The target is a BolA-like protein from Thiotrichales.

Target sequence: MTKEQLKDILENSLKNCSADVQSDDNVHFSATIIAEEFNDMPSKVKRQQLVYSKINKYILSGELHAIAMKTIATNEVK

Starting nanobody, numbered sequentially along the chain: EVQLVESGGGLVQAGGSLRLSCAASGFTSDYYIMGWYRQAPGKQRVVVASIDTGGSTYYANSVKGRFTISRDNAKNTVYLQMNSLKPEDTAVYYCARRQFYEEGWYSSWGQGTQVTVSS

Predicted structure:
């Protein structure tokens, strides 16, 4: 999996989502994810759980090995 | 610290069955995957079957219909039922837990159990 593929997956999994995905090796990824669905989710743990629930098939198959994420609600962006 | 204790490996004739068990203890994140991986001599370790906290499962194409992963949440234990075993299933089988929390991830592995399928 490439960082471009993961960006597309994330942005298509969440409504009004923008994802900035970085990886030096296409095995370990970090992502900053801005999404409208996070506006009603003050808990970072719940936001991460939502993201994992949308991409779990890639994690389960091993196509996505590791992802660190920072989750930002659209109403938190200036 | 996460500890994984594997059991159930051994020698079996082709067409036979084995059931592997993996008991996990220690820290548990909100989302994690338990899975079985195998490594044949001279090959890379590959995923055989996995299950997440929500109960979603994955099977490698080579084992679909023959192997079943299941979980006992009360015992924090994952099982791999292996039916219709073939000589090509011969490998060291590893249990692993991959935990995803906050801004990171962590993998813990068992020591492995040998499964040998004779023709």
């Amino acid at each position: 999996m490439t960082k471009e593929q993961l960006k597309d997956i994330l942005e298509n999994s969440l409504k009004n989502c923008s994802a900035d995905v970085q990886s030096d090796d296409n095995v370990h990824f970090s992502a900053t994810i801005i999404a409208e669905e996070f506006n009603d989710m003050p808990s970072k743990v719940k936001r991460q759980q939502l993201v994992y629930s949308k991409i779990n098939k890639y994690i389960l198959s091993g196509e996505l090995h590791a992802i660190a994420m920072k989750t930002i609600a659209t109403n938190e962006v200036k | 610290e996460v500890q994984l204790v594997e059991s159930g490996g051994g020698l079996v004739q082709a067409g036979g069955s084995l059931r592997l068990s993996c008991a996990a203890s220690g820290f548990t994140s909100d989302y994690y995957i338990m899975g079985w991986y195998r490594q044949a001599p001279g090959k890379q370790r590959v995923v055989v079957a996995s299950i997440d906290t929500g109960g979603s499962t994955y099977y490698a194409n080579s084992v679909k219909g023959r192997f079943t992963i299941s979980r006992d949440n009360a015992k924090n234990t994952v099982y791999l039922q292996m039916n219709s075993l073939k000589p090509e299933d011969t490998a060291v089988y590893y249990c692993a837990r991959r935990q995803f929390y906050e801004e990171g991830w962590y993998s813990s592995w068992g020591q492995g159990t040998q499964v040998t399928v004779s023709s």

All structures and binding effects described here are inferred by computation, and none is measured.

The first step, Ile33→Arg in the binder's CDR1, is predicted to be deleterious. Ile33 rests against target Ile59 and Leu60, whereas the arginine variant cannot be placed reliably on the target. A long, charged side chain is probably a poor partner for these aliphatic residues. The starting design remains the parent, the best design so far and the one on which the next mutation is made.

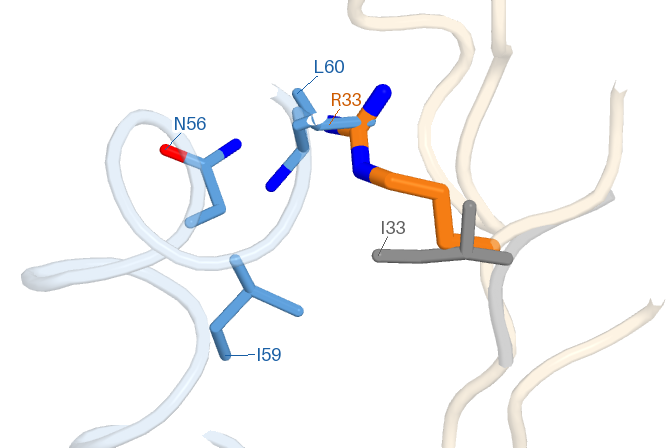
Ile33→Arg is overlaid on the parent's pose, with the old side chain in gray, the new one in orange and target Asn56, Ile59 and Leu60 in blue. Dashes in these pictures mark polar contacts in a single prediction; the description keeps to bonds found in a majority of the models.

With Tyr58→Glu in CDR2, predicted affinity falls. The binder's tyrosine lies against target Leu60 and Ser61, and no dependable binding mode emerges for the variant. Glutamate presumably covers the leucine less well than an aromatic ring does, and its charge is costly to shield from water.

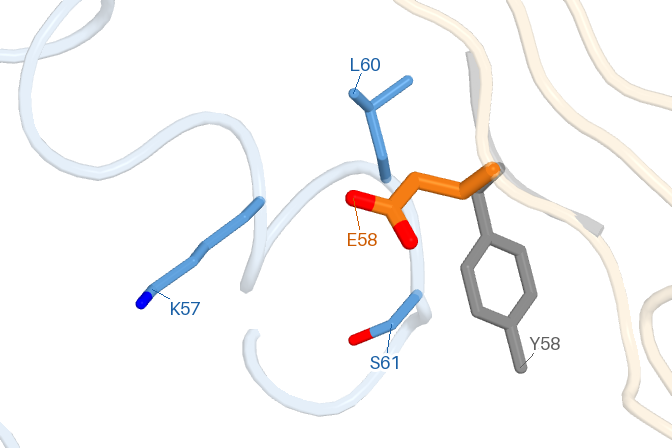
Tyr58→Glu is superimposed on the parent's pose beside target Lys57, Leu60 and Ser61.

The calculation disfavors Tyr31→Val in CDR1. In the parent, Tyr31 meets target Tyr52. The variant's position is uncertain, but a short, branched side chain may lack the reach and flat surface needed to engage that ring.

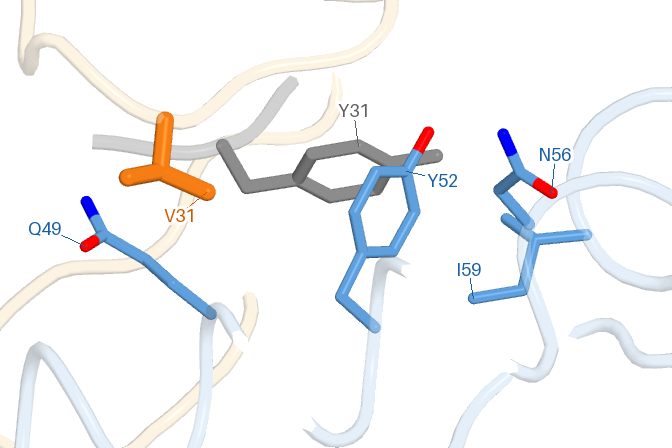
Tyr31→Val is shown with target Gln49, Tyr52, Asn56 and Ile59.

Ile33→Tyr is computed to be unfavorable. It replaces the isoleucine that touches target Ile59 and Leu60 with a much larger residue, and the model finds no convincing arrangement for the complex. Since tyrosine offers ample nonpolar surface, its bulk or shape is the likelier difficulty.

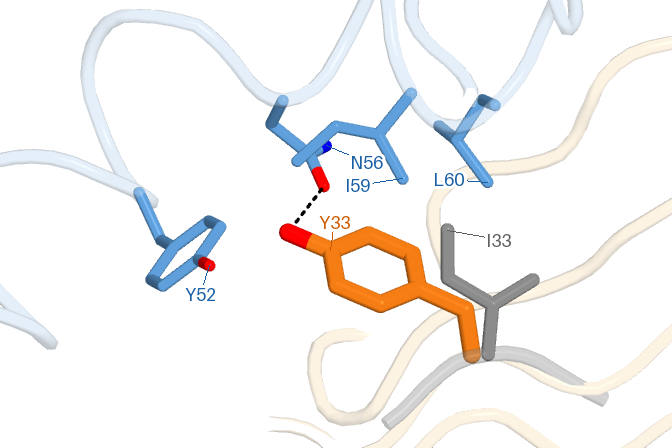
Ile33→Tyr appears alongside target Tyr52, Asn56, Ile59 and Leu60.

In CDR3, Phe100→Val makes the nanobody less likely to bind, by the model. Phe100 sits against target Tyr52 and Ile59, an aromatic and an aliphatic partner that both suit a phenyl ring. The valine variant has no well-defined placement. Although still hydrophobic, valine is probably too small to span the two residues.

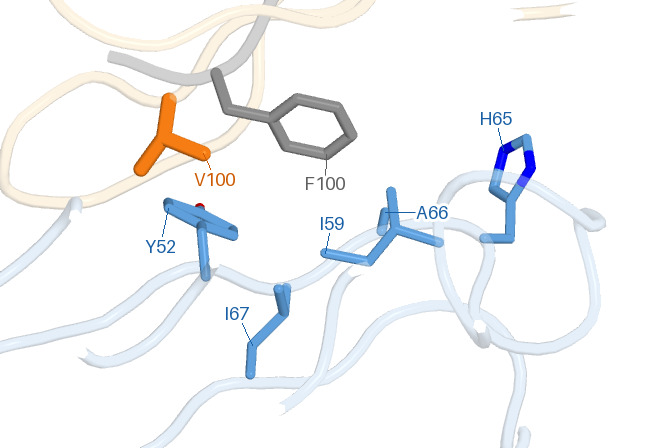
Phe100→Val is drawn with target Tyr52, Ile59, His65, Ala66 and Ile67.

The next step, Ser50→Gly in CDR2, is predicted to be neutral. Ser50 forms a hydrogen bond to the backbone of target Leu60, which glycine only grazes, and the binder shifts on the target. Binder Tyr37 now bonds to that backbone, binder Ile33 reaches target Asn56, and binder Tyr58 trades target Ser61 for Lys57. Meanwhile, binder Asp30 leaves target Val45, and binder Arg98 loses its bond to the backbone of target His65. These gains and losses appear to cancel, and the parent keeps Ser50.

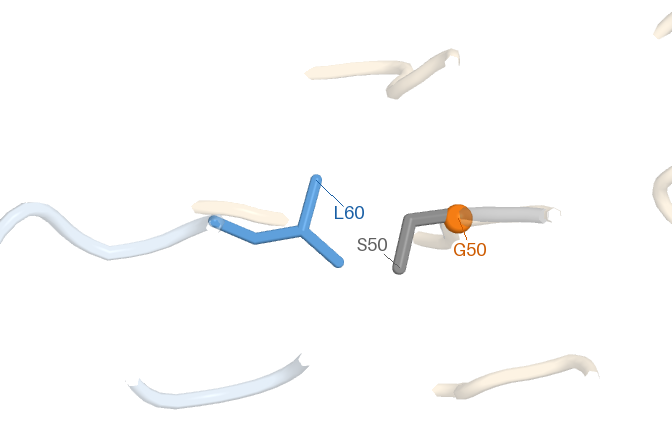
Ser50→Gly is shown near target Leu60, with the parent overlaid on the variant's pose.

Predicted affinity falls with Asp30→Ser in CDR1. Asp30 lies against Val45 and Gln49 on a target helix, and the shorter, uncharged serine may fit this site less well. The variant's contacts are too uncertain to show whether length or charge matters more.

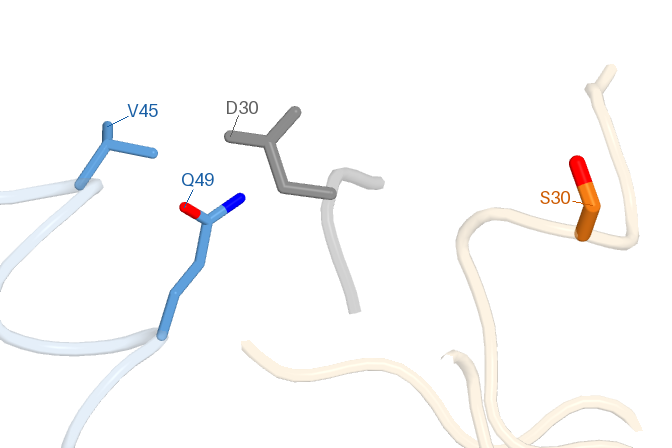
Asp30→Ser is placed on the parent's pose next to target Val45 and Gln49.

Asp52→Ala in CDR2 is disfavored by the calculation. The binder's aspartate forms a hydrogen bond with target Asn56, and the variant does not settle into a clear binding mode. A methyl side chain cannot accept a hydrogen bond from the asparagine amide, which plausibly accounts for the loss.

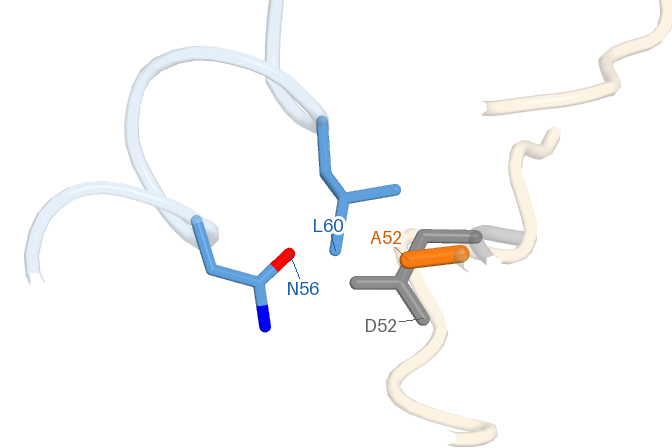
Asp52→Ala is shown with target Asn56 and Leu60.

At the same position, Asp52→Tyr is predicted to be deleterious. The complex is again poorly defined, so no replacement for the bond to target Asn56 can be identified. Tyrosine can form hydrogen bonds, but its hydroxyl lies far from the backbone on a bulky ring. Together with the alanine result, this suggests a need for a compact polar group.

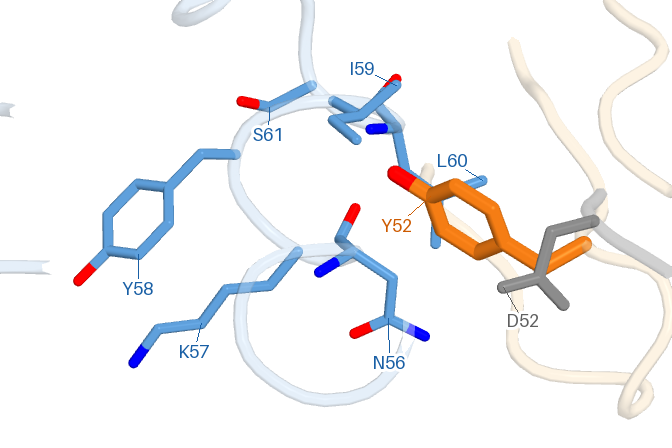
Asp52→Tyr is overlaid on the parent's pose beside the target's Asn56, Lys57, Tyr58, Ile59, Leu60 and Ser61.

A nanobody carrying Ile33→Glu is less likely to bind, by the model. No trustworthy pose is obtained, but in the parent's arrangement the mutation would bring a carboxylate up to target Ile59 and Leu60, whose side chains cannot compensate it for lost water. Charges of both signs have now fared poorly here, and the starting design is still the parent.

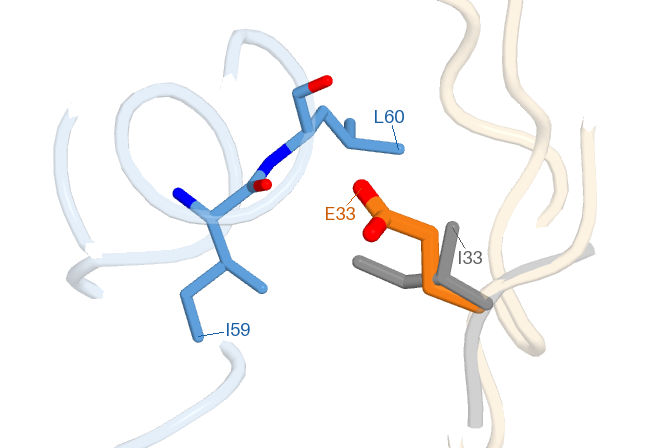
Ile33→Glu is superimposed on the parent's pose with target Ile59 and Leu60.

With Trp105→Tyr in CDR3, predicted affinity rises. Tryptophan contacts target His65 and Ala66, while tyrosine keeps Ala66 and meets His28, on a target strand, in place of His65. Elsewhere in the loop, binder Phe100 gains contact with target Ile67, and binder Glu102 forms a salt bridge with target Lys44. The smaller ring may let CDR3 as a whole seat more closely. This variant becomes the parent.

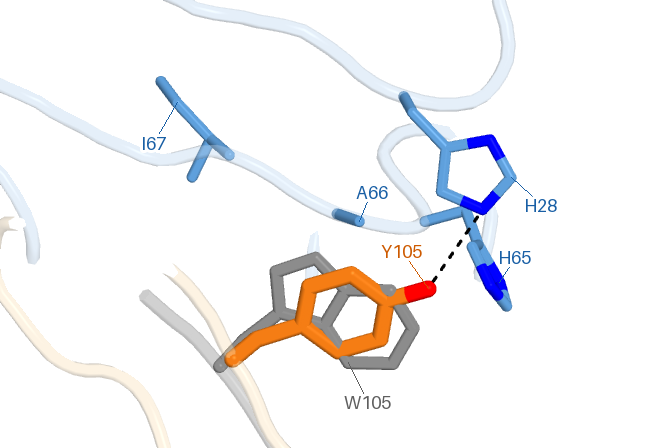
Trp105→Tyr is drawn with target His28, His65, Ala66 and Ile67.

Gly54→Phe in CDR2 is computed to be favorable. Glycine makes no persistent contact with the target, whereas phenylalanine lies across the target's helical residues Gln49, Tyr52 and Ser53. Relative to the parent, binder Arg98 also gains hydrogen bonds to the backbone of target Ile59 and Leu64, while giving up its packing against target His65. The benefit probably comes from the ring covering helix surface that glycine leaves open, perhaps aided by the arginine's bonds. Phe54 is carried forward with Tyr105.

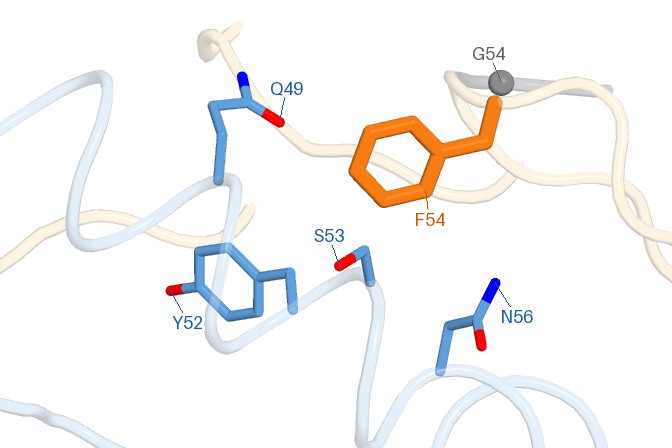
Gly54→Phe appears with target Gln49, Tyr52, Ser53 and Asn56.

Glu102→Leu in CDR3 leaves predicted affinity essentially unchanged. Glutamate pairs with target Lys44 and touches Gln48. Leucine gives up the salt bridge but rests against target Lys44, Val45 and Gln48, and its backbone forms a hydrogen bond to Gln48. The new interactions seem to be worth about as much as the charge pair, and the parent retains Glu102.

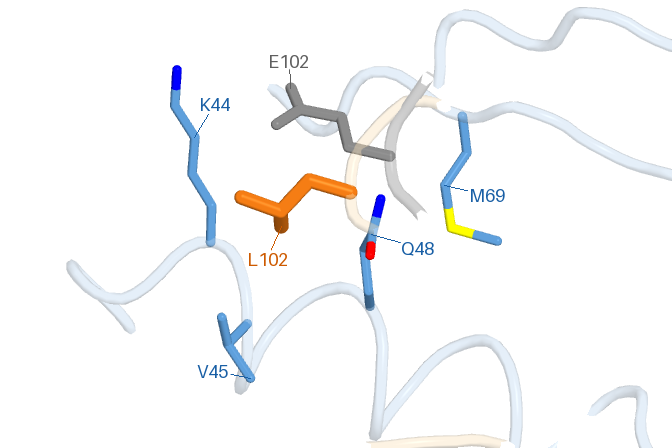
Glu102→Leu is shown among target Lys44, Val45, Gln48 and Met69.

Tyr31→Arg is predicted to be strongly deleterious. In the current parent, Tyr31 contacts both Tyr52 and Ile59 of the target, while the arginine variant cannot be positioned with any certainty. Arginine can stack on aromatic rings, but its charge and flexibility probably make it a poor substitute on this largely nonpolar patch. The mutation is not kept.

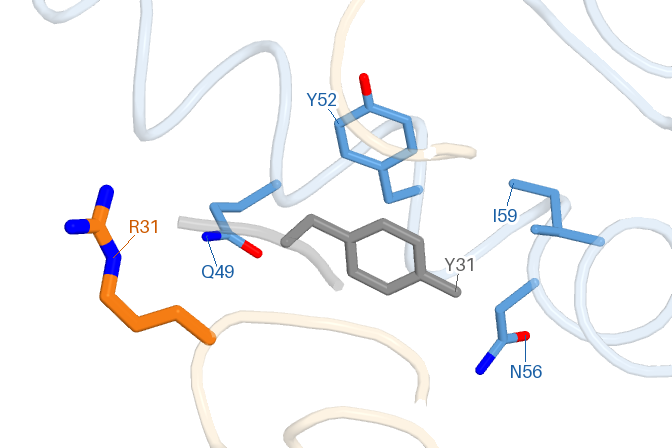
Tyr31→Arg is placed on the parent's pose near target Gln49, Tyr52, Asn56 and Ile59.

The calculation disfavors Phe54→Asn. The ring's contacts with target Gln49, Tyr52 and Ser53 disappear, and asparagine forms no lasting ones of its own, despite the polar partners nearby. Like glycine, it leaves this stretch of helix uncovered, which supports the inference that position 54 contributes through broad packing. Phe54 stays.

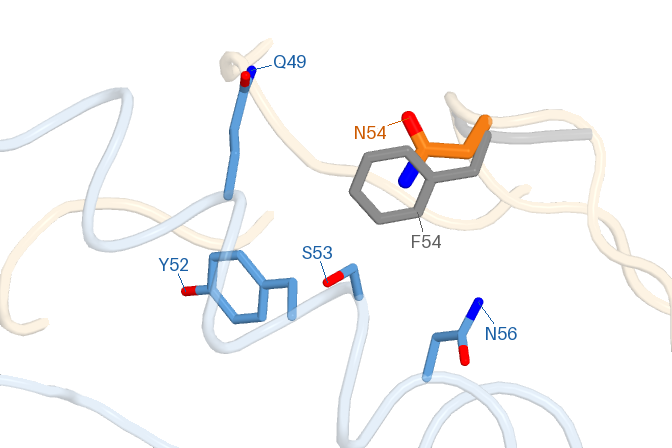
Phe54→Asn is drawn beside target Gln49, Tyr52, Ser53 and Asn56.

With Arg98→Met in CDR3, predicted affinity falls sharply. Arg98 forms hydrogen bonds to the backbone of target Ile59, Leu64 and His65, and without it the model reaches no reliable pose. A guanidinium group can donate to several carbonyls at once, whereas the methionine side chain, though also long, has no donor. Arg98 thus appears to anchor the binder where the target's helix gives way to a loop, and it is retained.

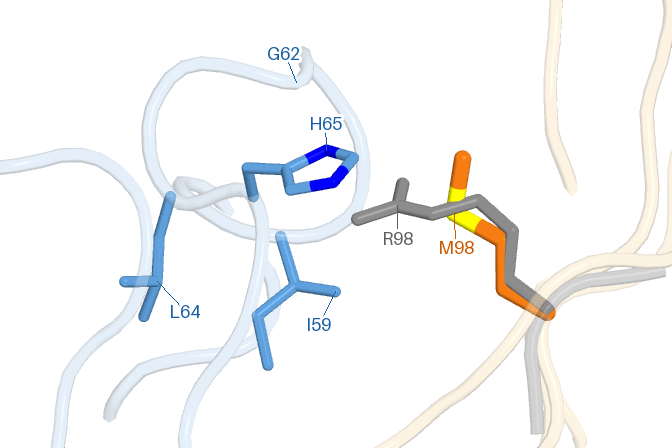
Arg98→Met is overlaid on the parent's pose with target Ile59, Gly62, Leu64 and His65.

Tyr31→Met is computed to be highly unfavorable. Methionine keeps the contact with target Tyr52 but exchanges target Ile59 for Gln49. Target Tyr52 also gains packing from binder Ile33 and a hydrogen bond from binder Asp52. However, binder Asp30, Asp52 and Phe54 lose their packing against target Val45, Leu60 and Ser53, respectively. These exchanges do not readily explain so large an effect. Because valine, arginine and methionine all fall short, the position seems to need tyrosine's rigid ring, and the parent is unchanged.

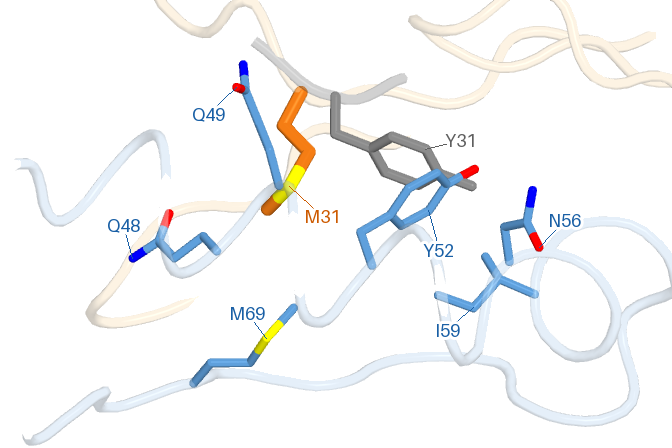
Tyr31→Met is shown with target Gln48, Gln49, Tyr52, Asn56, Ile59 and Met69.

Ile33→Val is predicted to be strongly beneficial. Isoleucine touches target Ile59 and Leu60, while valine, one carbon smaller, touches only Leu60, so the contacts alone do not account for the gain. One possibility is that valine relieves crowding while preserving a branched, nonpolar surface. That would agree with the poorer results for arginine, tyrosine and glutamate, all longer and more polar. Val33 is adopted.

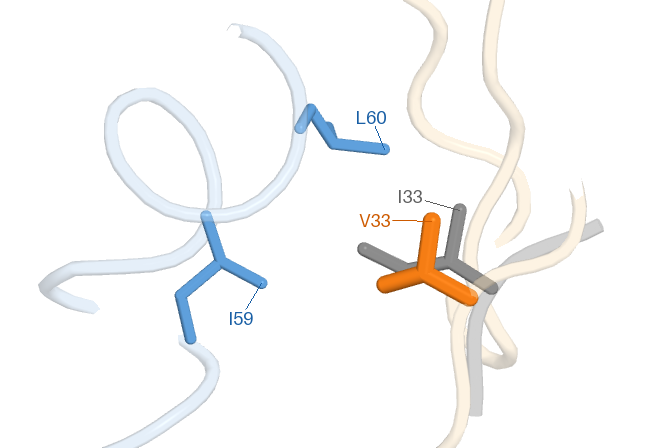
Ile33→Val appears next to target Ile59 and Leu60.

The best design overall combines Ile33→Val, Gly54→Phe and Trp105→Tyr. Its interface is modelled with confidence, and the calculation favors it over the starting design by a wide margin.

Final sequence: EVQLVESGGGLVQAGGSLRLSCAASGFTSDYYVMGWYRQAPGKQRVVVASIDTFGSTYYANSVKGRFTISRDNAKNTVYLQMNSLKPEDTAVYYCARRQFYEEGYYSSWGQGTQVTVSS

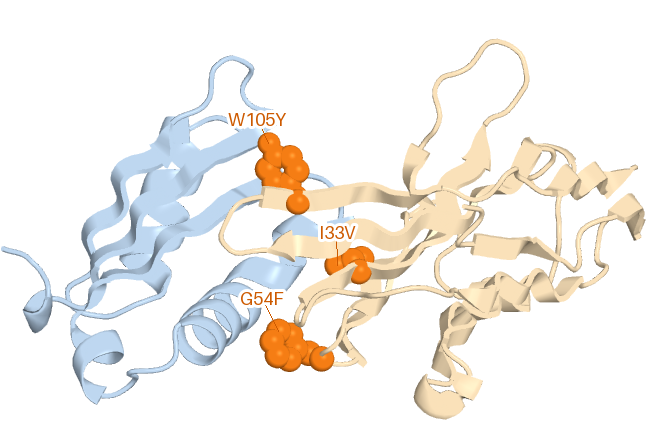
The whole final complex is shown with the target in pale blue, the binder in pale orange and the side chains that differ from the start as orange spheres.

The predictions favor a binder that covers the target's helical surface around Tyr52, Ile59 and Leu60 with aromatic and nonpolar side chains of suitable size. Binder Tyr31 and Phe100 both engage target Tyr52 and Ile59, binder Phe54 spans target Gln49, Tyr52 and Ser53, and binder Tyr58 covers target Leu60 and Ser61. Each of these rings is preferred to every alternative tried at its position. Larger is not always better, however: valine is preferred to isoleucine at binder position 33, against target Leu60, and tyrosine to tryptophan at position 105, against target His28, Ala66, Ile67 and Ala68.

Around this core, the predictions favor arginine at binder position 98 to bond to the target backbone, aspartate at 52 to pair with target Asn56, and aspartate at 30 beside target Val45 and Gln49. Binder Ser56 also bonds to target Asn56, but its contribution is untested. Binder positions 50 and 102 appear more tolerant, accepting glycine and leucine, respectively, with little predicted change. The mutations to avoid in the binder, by the model, are those that put charge or bulk at 33, remove the rings at 31, 54, 58 or 100, or give up the charged side chains at 30, 52 or 98.